User: One aspartate on this target, a MarR family transcriptional regulator from Actinomycetes, meets three side chains of my antibody Fv at once. What surrounds it?

The target: MPPRNHTPPAELLVSLLRQGERWFTDQLTARMEDAGITPMTVAHTLVLAHLDEAGASTAELARRAGVTRQTMHRAIRQLTAEGLVYLEPGTGFPRTGLVRVTQTGTERRRKAQDILADLEDELGDHLGSETVAILRSILKMPWPKDAR

The starting Fv: VH: EVQLQESGPSLVKPSQTLSLTCSVTGDSISRGSWSWIRKFPGNKLEYMGYIRSDGRTFYHPSLKSRISITRDTSKNQYYLQLNSVTTEDTATYYCARKRLDYWGQGTSVTVSS VL: DIVLTQSPATLSVTPGDSVSLSCRASQSGPADLHWYQQKSHESPRLLIKYPSDLLSGIPSRFSGSGSGTDFTLSINSVETEDFGMYFCQQYYSNLMTFGGGTKLEIK

Reply: That is Asp125, numbering sequentially along each chain, and it meets heavy Tyr50, Arg52 and Lys98. It lies on a largely helical, acidic surface with the target's Asp114, Asp118 and Asp121. All structures and outcomes here come from computation, not from experiment.

User: What happens with glycine in place of heavy Arg99 and arginine in place of light Tyr91?

Reply: Arg99, in CDR-H3, lies against the target's Ala117 and forms salt bridges with Asp118 and Asp121; Tyr91 rests on its Ser129. The variant is predicted to bind more weakly and cannot be placed reliably. Losing the salt bridges may matter, but either substitution could be responsible.

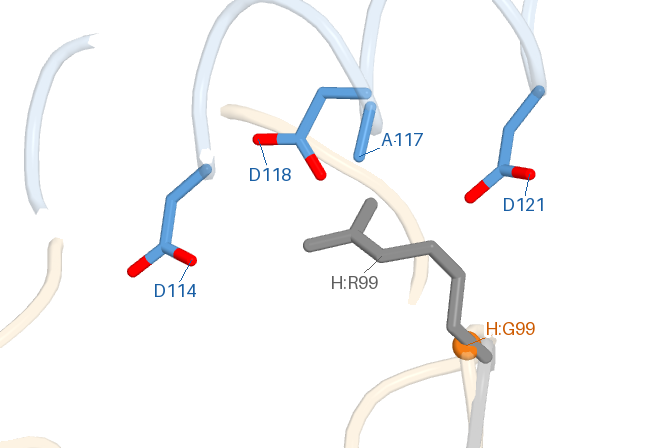
Glycine in place of heavy Arg99, overlaid on the earlier pose near target Asp118 and Asp121, with the old side chain gray, the new orange and the target blue. These views use one predicted model apiece and draw its polar contacts as dashes; the text counts only contacts that most of the models share.

User: And phenylalanine in place of heavy Gly32?

Reply: This CDR-H1 glycine only grazes the target's Asp118. Predicted affinity falls, and the binding geometry is uncertain. A large ring may be hard to accommodate among these particular neighbours.

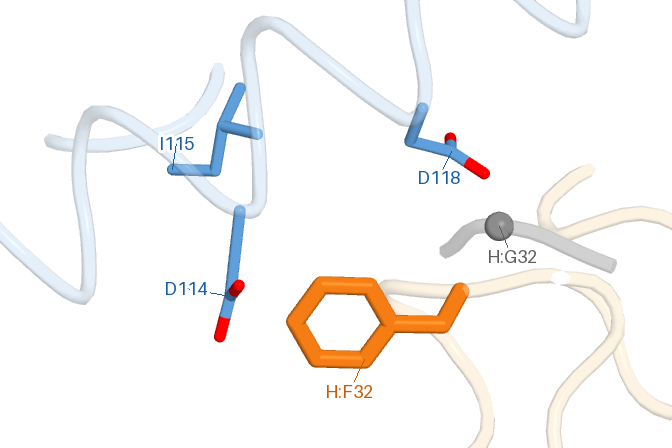
Phenylalanine in place of heavy Gly32, with target Asp114, Ile115 and Asp118.

User: What about asparagine in place of light Tyr91, the residue resting on target Ser129?

Reply: Predicted affinity is about unchanged. Asparagine hardly reaches Ser129, while heavy Lys98 gains contact with target Asp121 and heavy Arg99 pairs with Asp114. The ring seems dispensable, and the starting design remains the template.

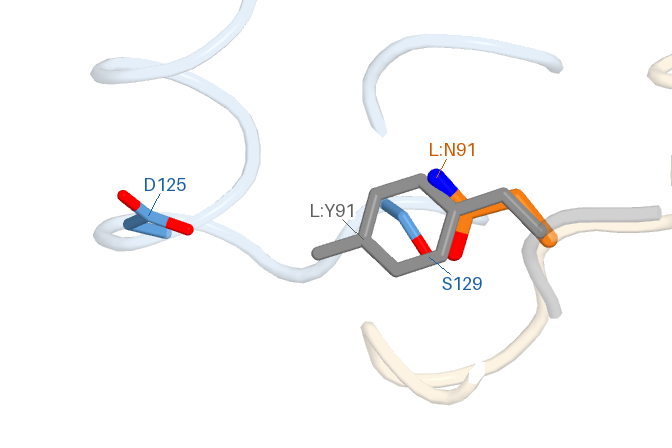
Asparagine in place of light Tyr91, with target Asp125 and Ser129.

User: Heavy Lys98 forms a salt bridge with target Asp125. What does arginine in its place do?

Reply: The variant is predicted to bind far more tightly and becomes the template. Arginine keeps the bridge, lies against target Asp121 and hydrogen-bonds to its backbone. Its broad guanidinium group offers more hydrogen-bond donors than lysine's amine, which probably helps it engage both residues. Elsewhere, heavy Arg31 gains contact with target Ala35, and heavy Arg52 loses some packing on Asp125.

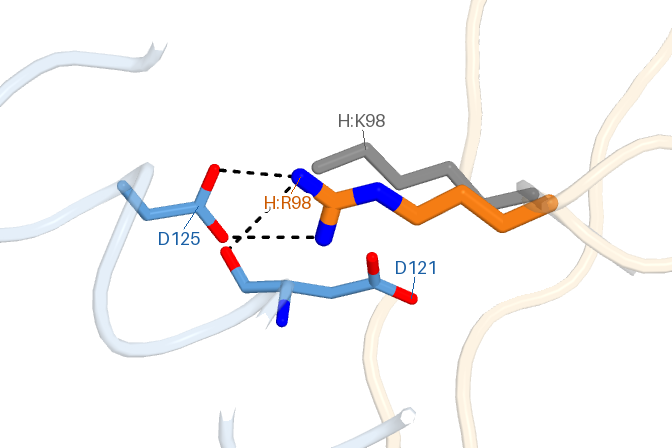
Arginine in place of heavy Lys98, with target Asp121 and Asp125.

User: How about leucine in place of both light Tyr50 and light Asp53?

Reply: In CDR-L2, Tyr50 leans on and hydrogen-bonds to the target's Arg136, and Asp53 pairs with its Lys140. The modelled interface deteriorates sharply, with no dependable pose. Leucine can supply neither polar interaction, so it probably suits this basic patch poorly.

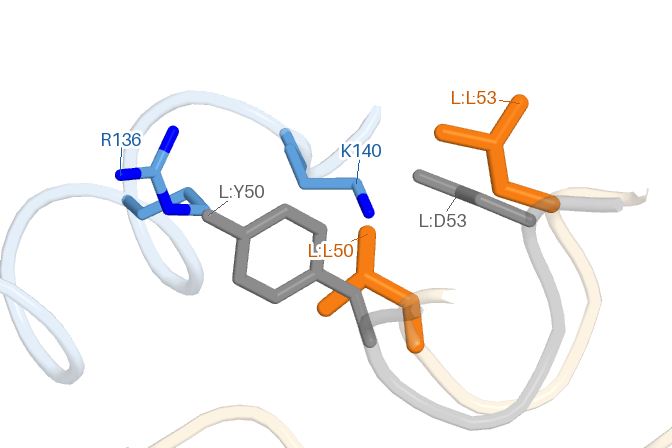
Leucines in place of light Tyr50 and Asp53, overlaid on the earlier pose beside target Arg136 and Lys140.

User: And asparagine in place of heavy Gly32, with threonine in place of heavy Ser53?

Reply: The backbone of Gly32 now hydrogen-bonds to target Asp118, while Ser53 just brushes Glu122. Predicted affinity drops steeply. The model settles on no clear arrangement, so contacts cannot show which substitution is responsible.

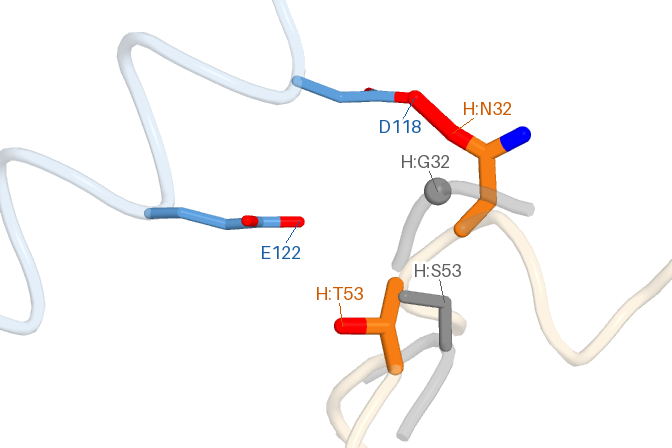
Asparagine in place of heavy Gly32 and threonine in place of heavy Ser53, with target Asp118 and Glu122.

User: What about asparagine in place of heavy Arg99, which bridges target Asp118 and Asp121?

Reply: This is predicted to impair binding severely, leaving the pose unresolved. As a lone substitution, it shows that this position matters. Asparagine is short and neutral, and presumably cannot span the two carboxylates.

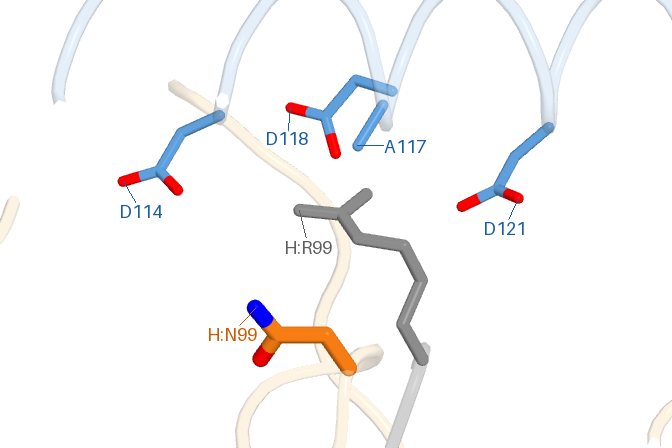
Asparagine in place of heavy Arg99, with target Asp114, Ala117, Asp118 and Asp121.

User: Suppose leucine goes in place of light Pro30 and lysine in place of light Tyr91.

Reply: Pro30 sits against the target's Glu130 and Ala133, and Tyr91 against Ser129. Predicted affinity stays about level, so the template stands. Lysine keeps the Ser129 contact and pairs with Asp121, and heavy Arg99 pairs with Asp114. However, leucine makes no lasting contact, and the light chain loses its hydrogen bond to Arg136 and its bridge to Lys140. Gains and losses may cancel.

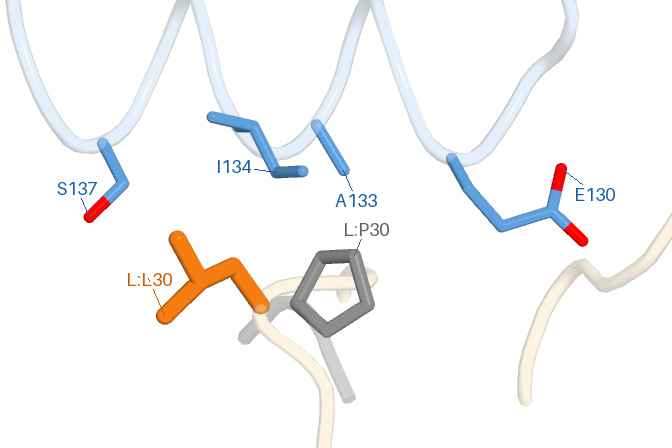
Leucine in place of light Pro30, with target Glu130, Ala133 and Ile134.

User: What about asparagine in place of heavy Arg52 and histidine in place of heavy Arg98?

Reply: Both arginines form salt bridges with target Asp125, and Arg98 also holds Asp121. Predicted affinity decreases. Asparagine hydrogen-bonds to Asp125 and heavy Phe58 gains contact with it, but histidine scarcely reaches Asp121. Neutral contacts apparently do not make up for the two lost bridges.

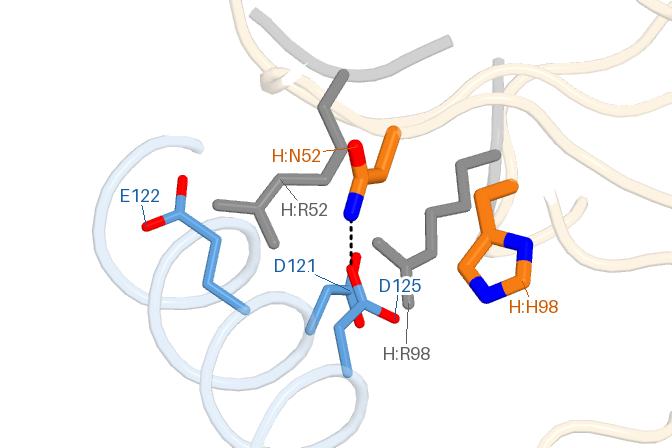
Histidine in place of heavy Arg98 and asparagine in place of heavy Arg52, with target Asp121, Glu122 and Asp125.

User: And alanine in place of heavy Ser53, which skims target Glu122?

Reply: The modelled interface is about as good as before, and the template is kept. Alanine makes no persistent contact, and heavy Arg98 loses its hydrogen bond to the Asp121 backbone. The serine hydroxyl seems to contribute little.

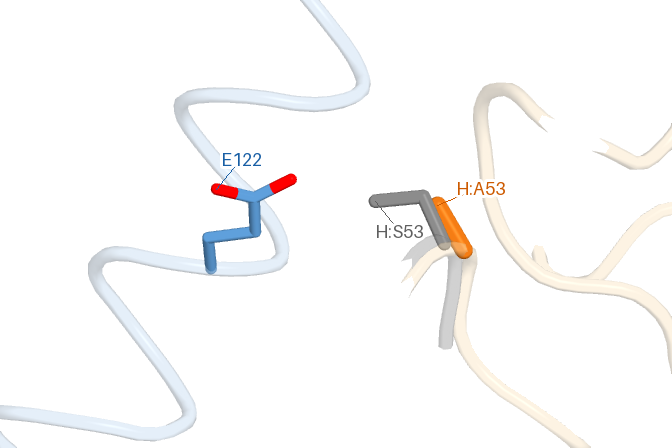
Alanine in place of heavy Ser53, with target Glu122.

User: What about lysine in place of both heavy Arg97 and light Tyr50?

Reply: Arg97 pairs with the target's Asp114, and Tyr50 holds its Arg136. The variant is predicted to bind much more weakly and has no trustworthy pose. Lysine at light 50 could repel Arg136, though the shorter side chain at heavy 97 may also contribute.

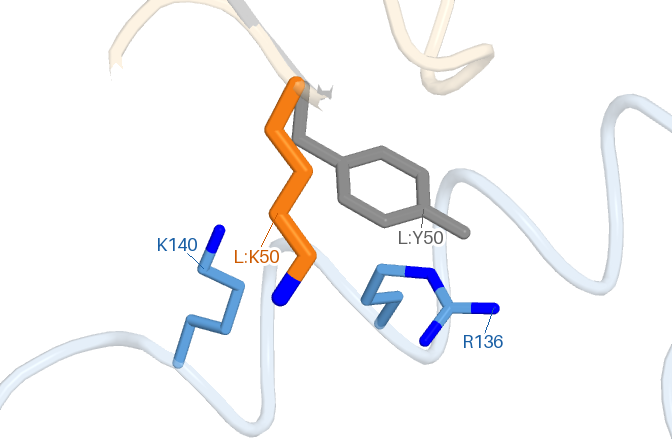
Lysine in place of light Tyr50, overlaid on the earlier pose beside target Arg136 and Lys140.

User: And lysine in place of both heavy Gly32 and heavy Arg99?

Reply: Both touch target Asp118, and Arg99 also reaches Ala117 and Asp121. Predicted affinity falls a long way, with the placement in doubt. Positive charge alone seems insufficient here, although the two effects cannot be separated.

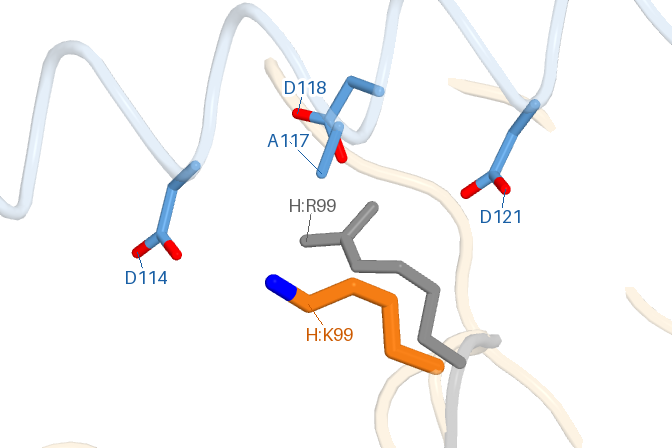
Lysine in place of heavy Arg99, overlaid on the earlier pose near target Asp118 and Asp121.

User: How about glutamine in place of heavy Arg99 and threonine in place of light Tyr92?

Reply: Arg99 bridges the same aspartates, and Tyr92 lies against target Glu130. The modelled interface deteriorates greatly, and no convincing pose emerges. Glutamine cannot form salt bridges, which fits the asparagine result, but losing the tyrosine ring may add to the cost.

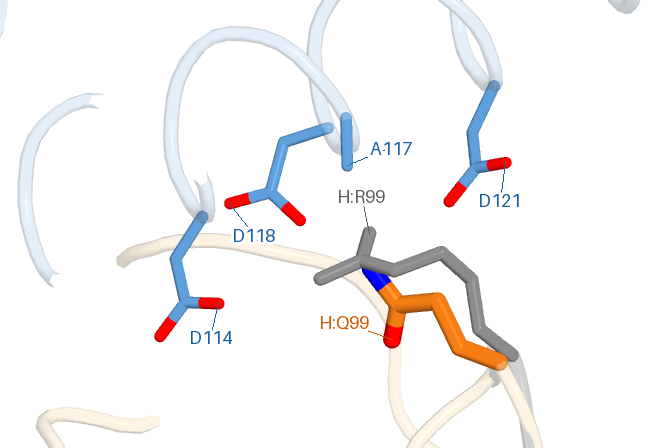
Glutamine in place of heavy Arg99, overlaid on the earlier pose near target Ala117, Asp118 and Asp121.

User: What about leucine in place of heavy Arg31 and phenylalanine in place of heavy Gly32?

Reply: Heavy Arg31 touches the target's Ala35 but sits near the like-charged Lys111; Gly32 bonds to Asp118 through its backbone. Predicted affinity rises, and this becomes the template. Leucine nestles against the target's Arg31, Ala35 and Ile115, making a backbone hydrogen bond to the first. Phenylalanine covers Asp114, Ile115 and Asp118. Heavy Ser33 now hydrogen-bonds to Asp118, which heavy Arg99 releases.

Burying Ile115 and removing a repulsion probably help. Phenylalanine alone lowered predicted affinity in the starting design, so its fit may depend on Leu31, Arg98 or both.

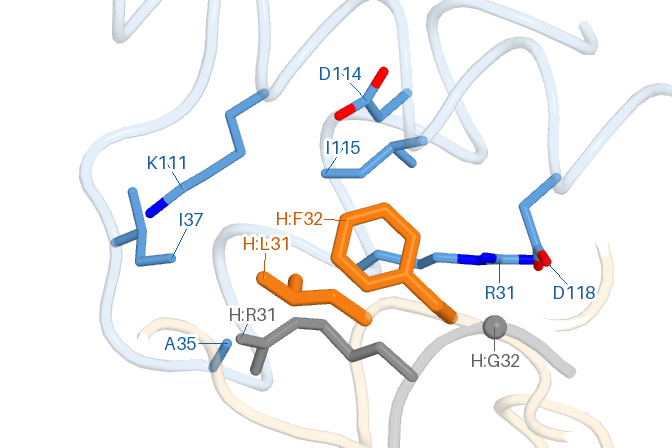
Leucine in place of heavy Arg31 and phenylalanine in place of heavy Gly32, with target Arg31, Ala35, Lys111, Ile115 and Asp118.

User: And glutamate in place of light Asp32, with phenylalanine in place of light Tyr92?

Reply: Asp32 barely reaches target Ala133, and Tyr92 rests on Glu130. Predicted affinity hardly moves, so neither substitution is kept. The longer glutamate settles against Ala133, and phenylalanine retains the Glu130 contact, suggesting that the hydroxyl is unnecessary.

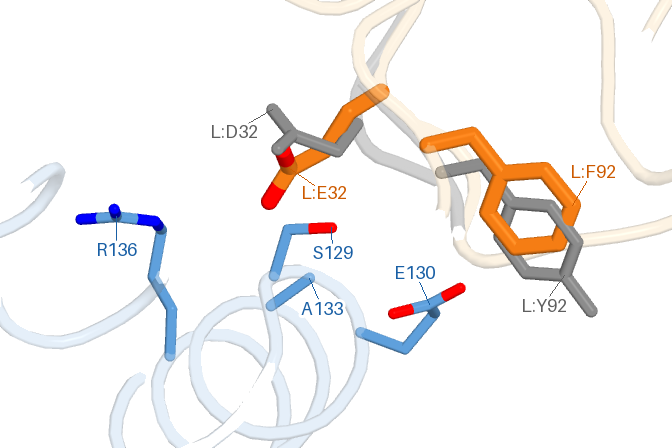
Glutamate in place of light Asp32 and phenylalanine in place of light Tyr92, with target Glu130 and Ala133.

User: Which design is best overall?

Reply: The one carrying heavy Leu31, Phe32 and Arg98. It has a confidently modelled interface and is predicted to bind far more tightly than the starting Fv.

Its sequence: VH: EVQLQESGPSLVKPSQTLSLTCSVTGDSISLFSWSWIRKFPGNKLEYMGYIRSDGRTFYHPSLKSRISITRDTSKNQYYLQLNSVTTEDTATYYCARRRLDYWGQGTSVTVSS VL: DIVLTQSPATLSVTPGDSVSLSCRASQSGPADLHWYQQKSHESPRLLIKYPSDLLSGIPSRFSGSGSGTDFTLSINSVETEDFGMYFCQQYYSNLMTFGGGTKLEIK

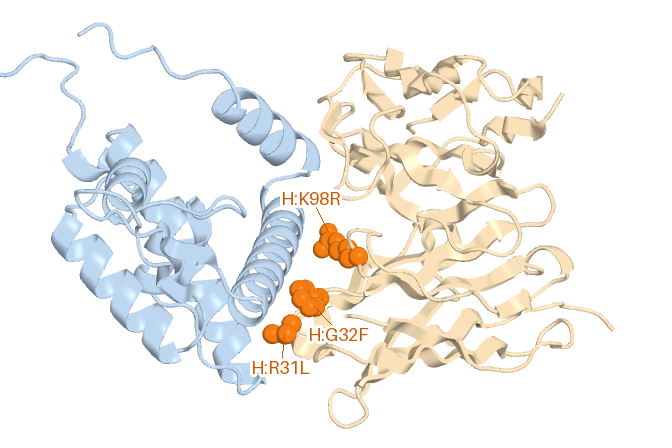
The final complex, with the target pale blue, the binder pale orange and the substituted side chains as orange spheres.

User: What does this target want from a binder?

Reply: The predictions favor arginines at heavy 52, 97, 98 and 99, facing the target's Asp114, Asp121, Glu122 and Asp125, with the clearest evidence at 98 and 99. They also favor leucine and phenylalanine together at heavy 31 and 32, covering Ile115. In the light chain, Tyr50 and Asp53 suit the target's Arg136 and Lys140, while Ser93 and Asn94 hydrogen-bond around Ser129. Light 91 and heavy 53 tolerate some change.

The predictions argue against replacing heavy Arg99, stripping positive charge from around Asp125, or presenting leucines or lysine to the basic patch, though much of that evidence comes from paired substitutions.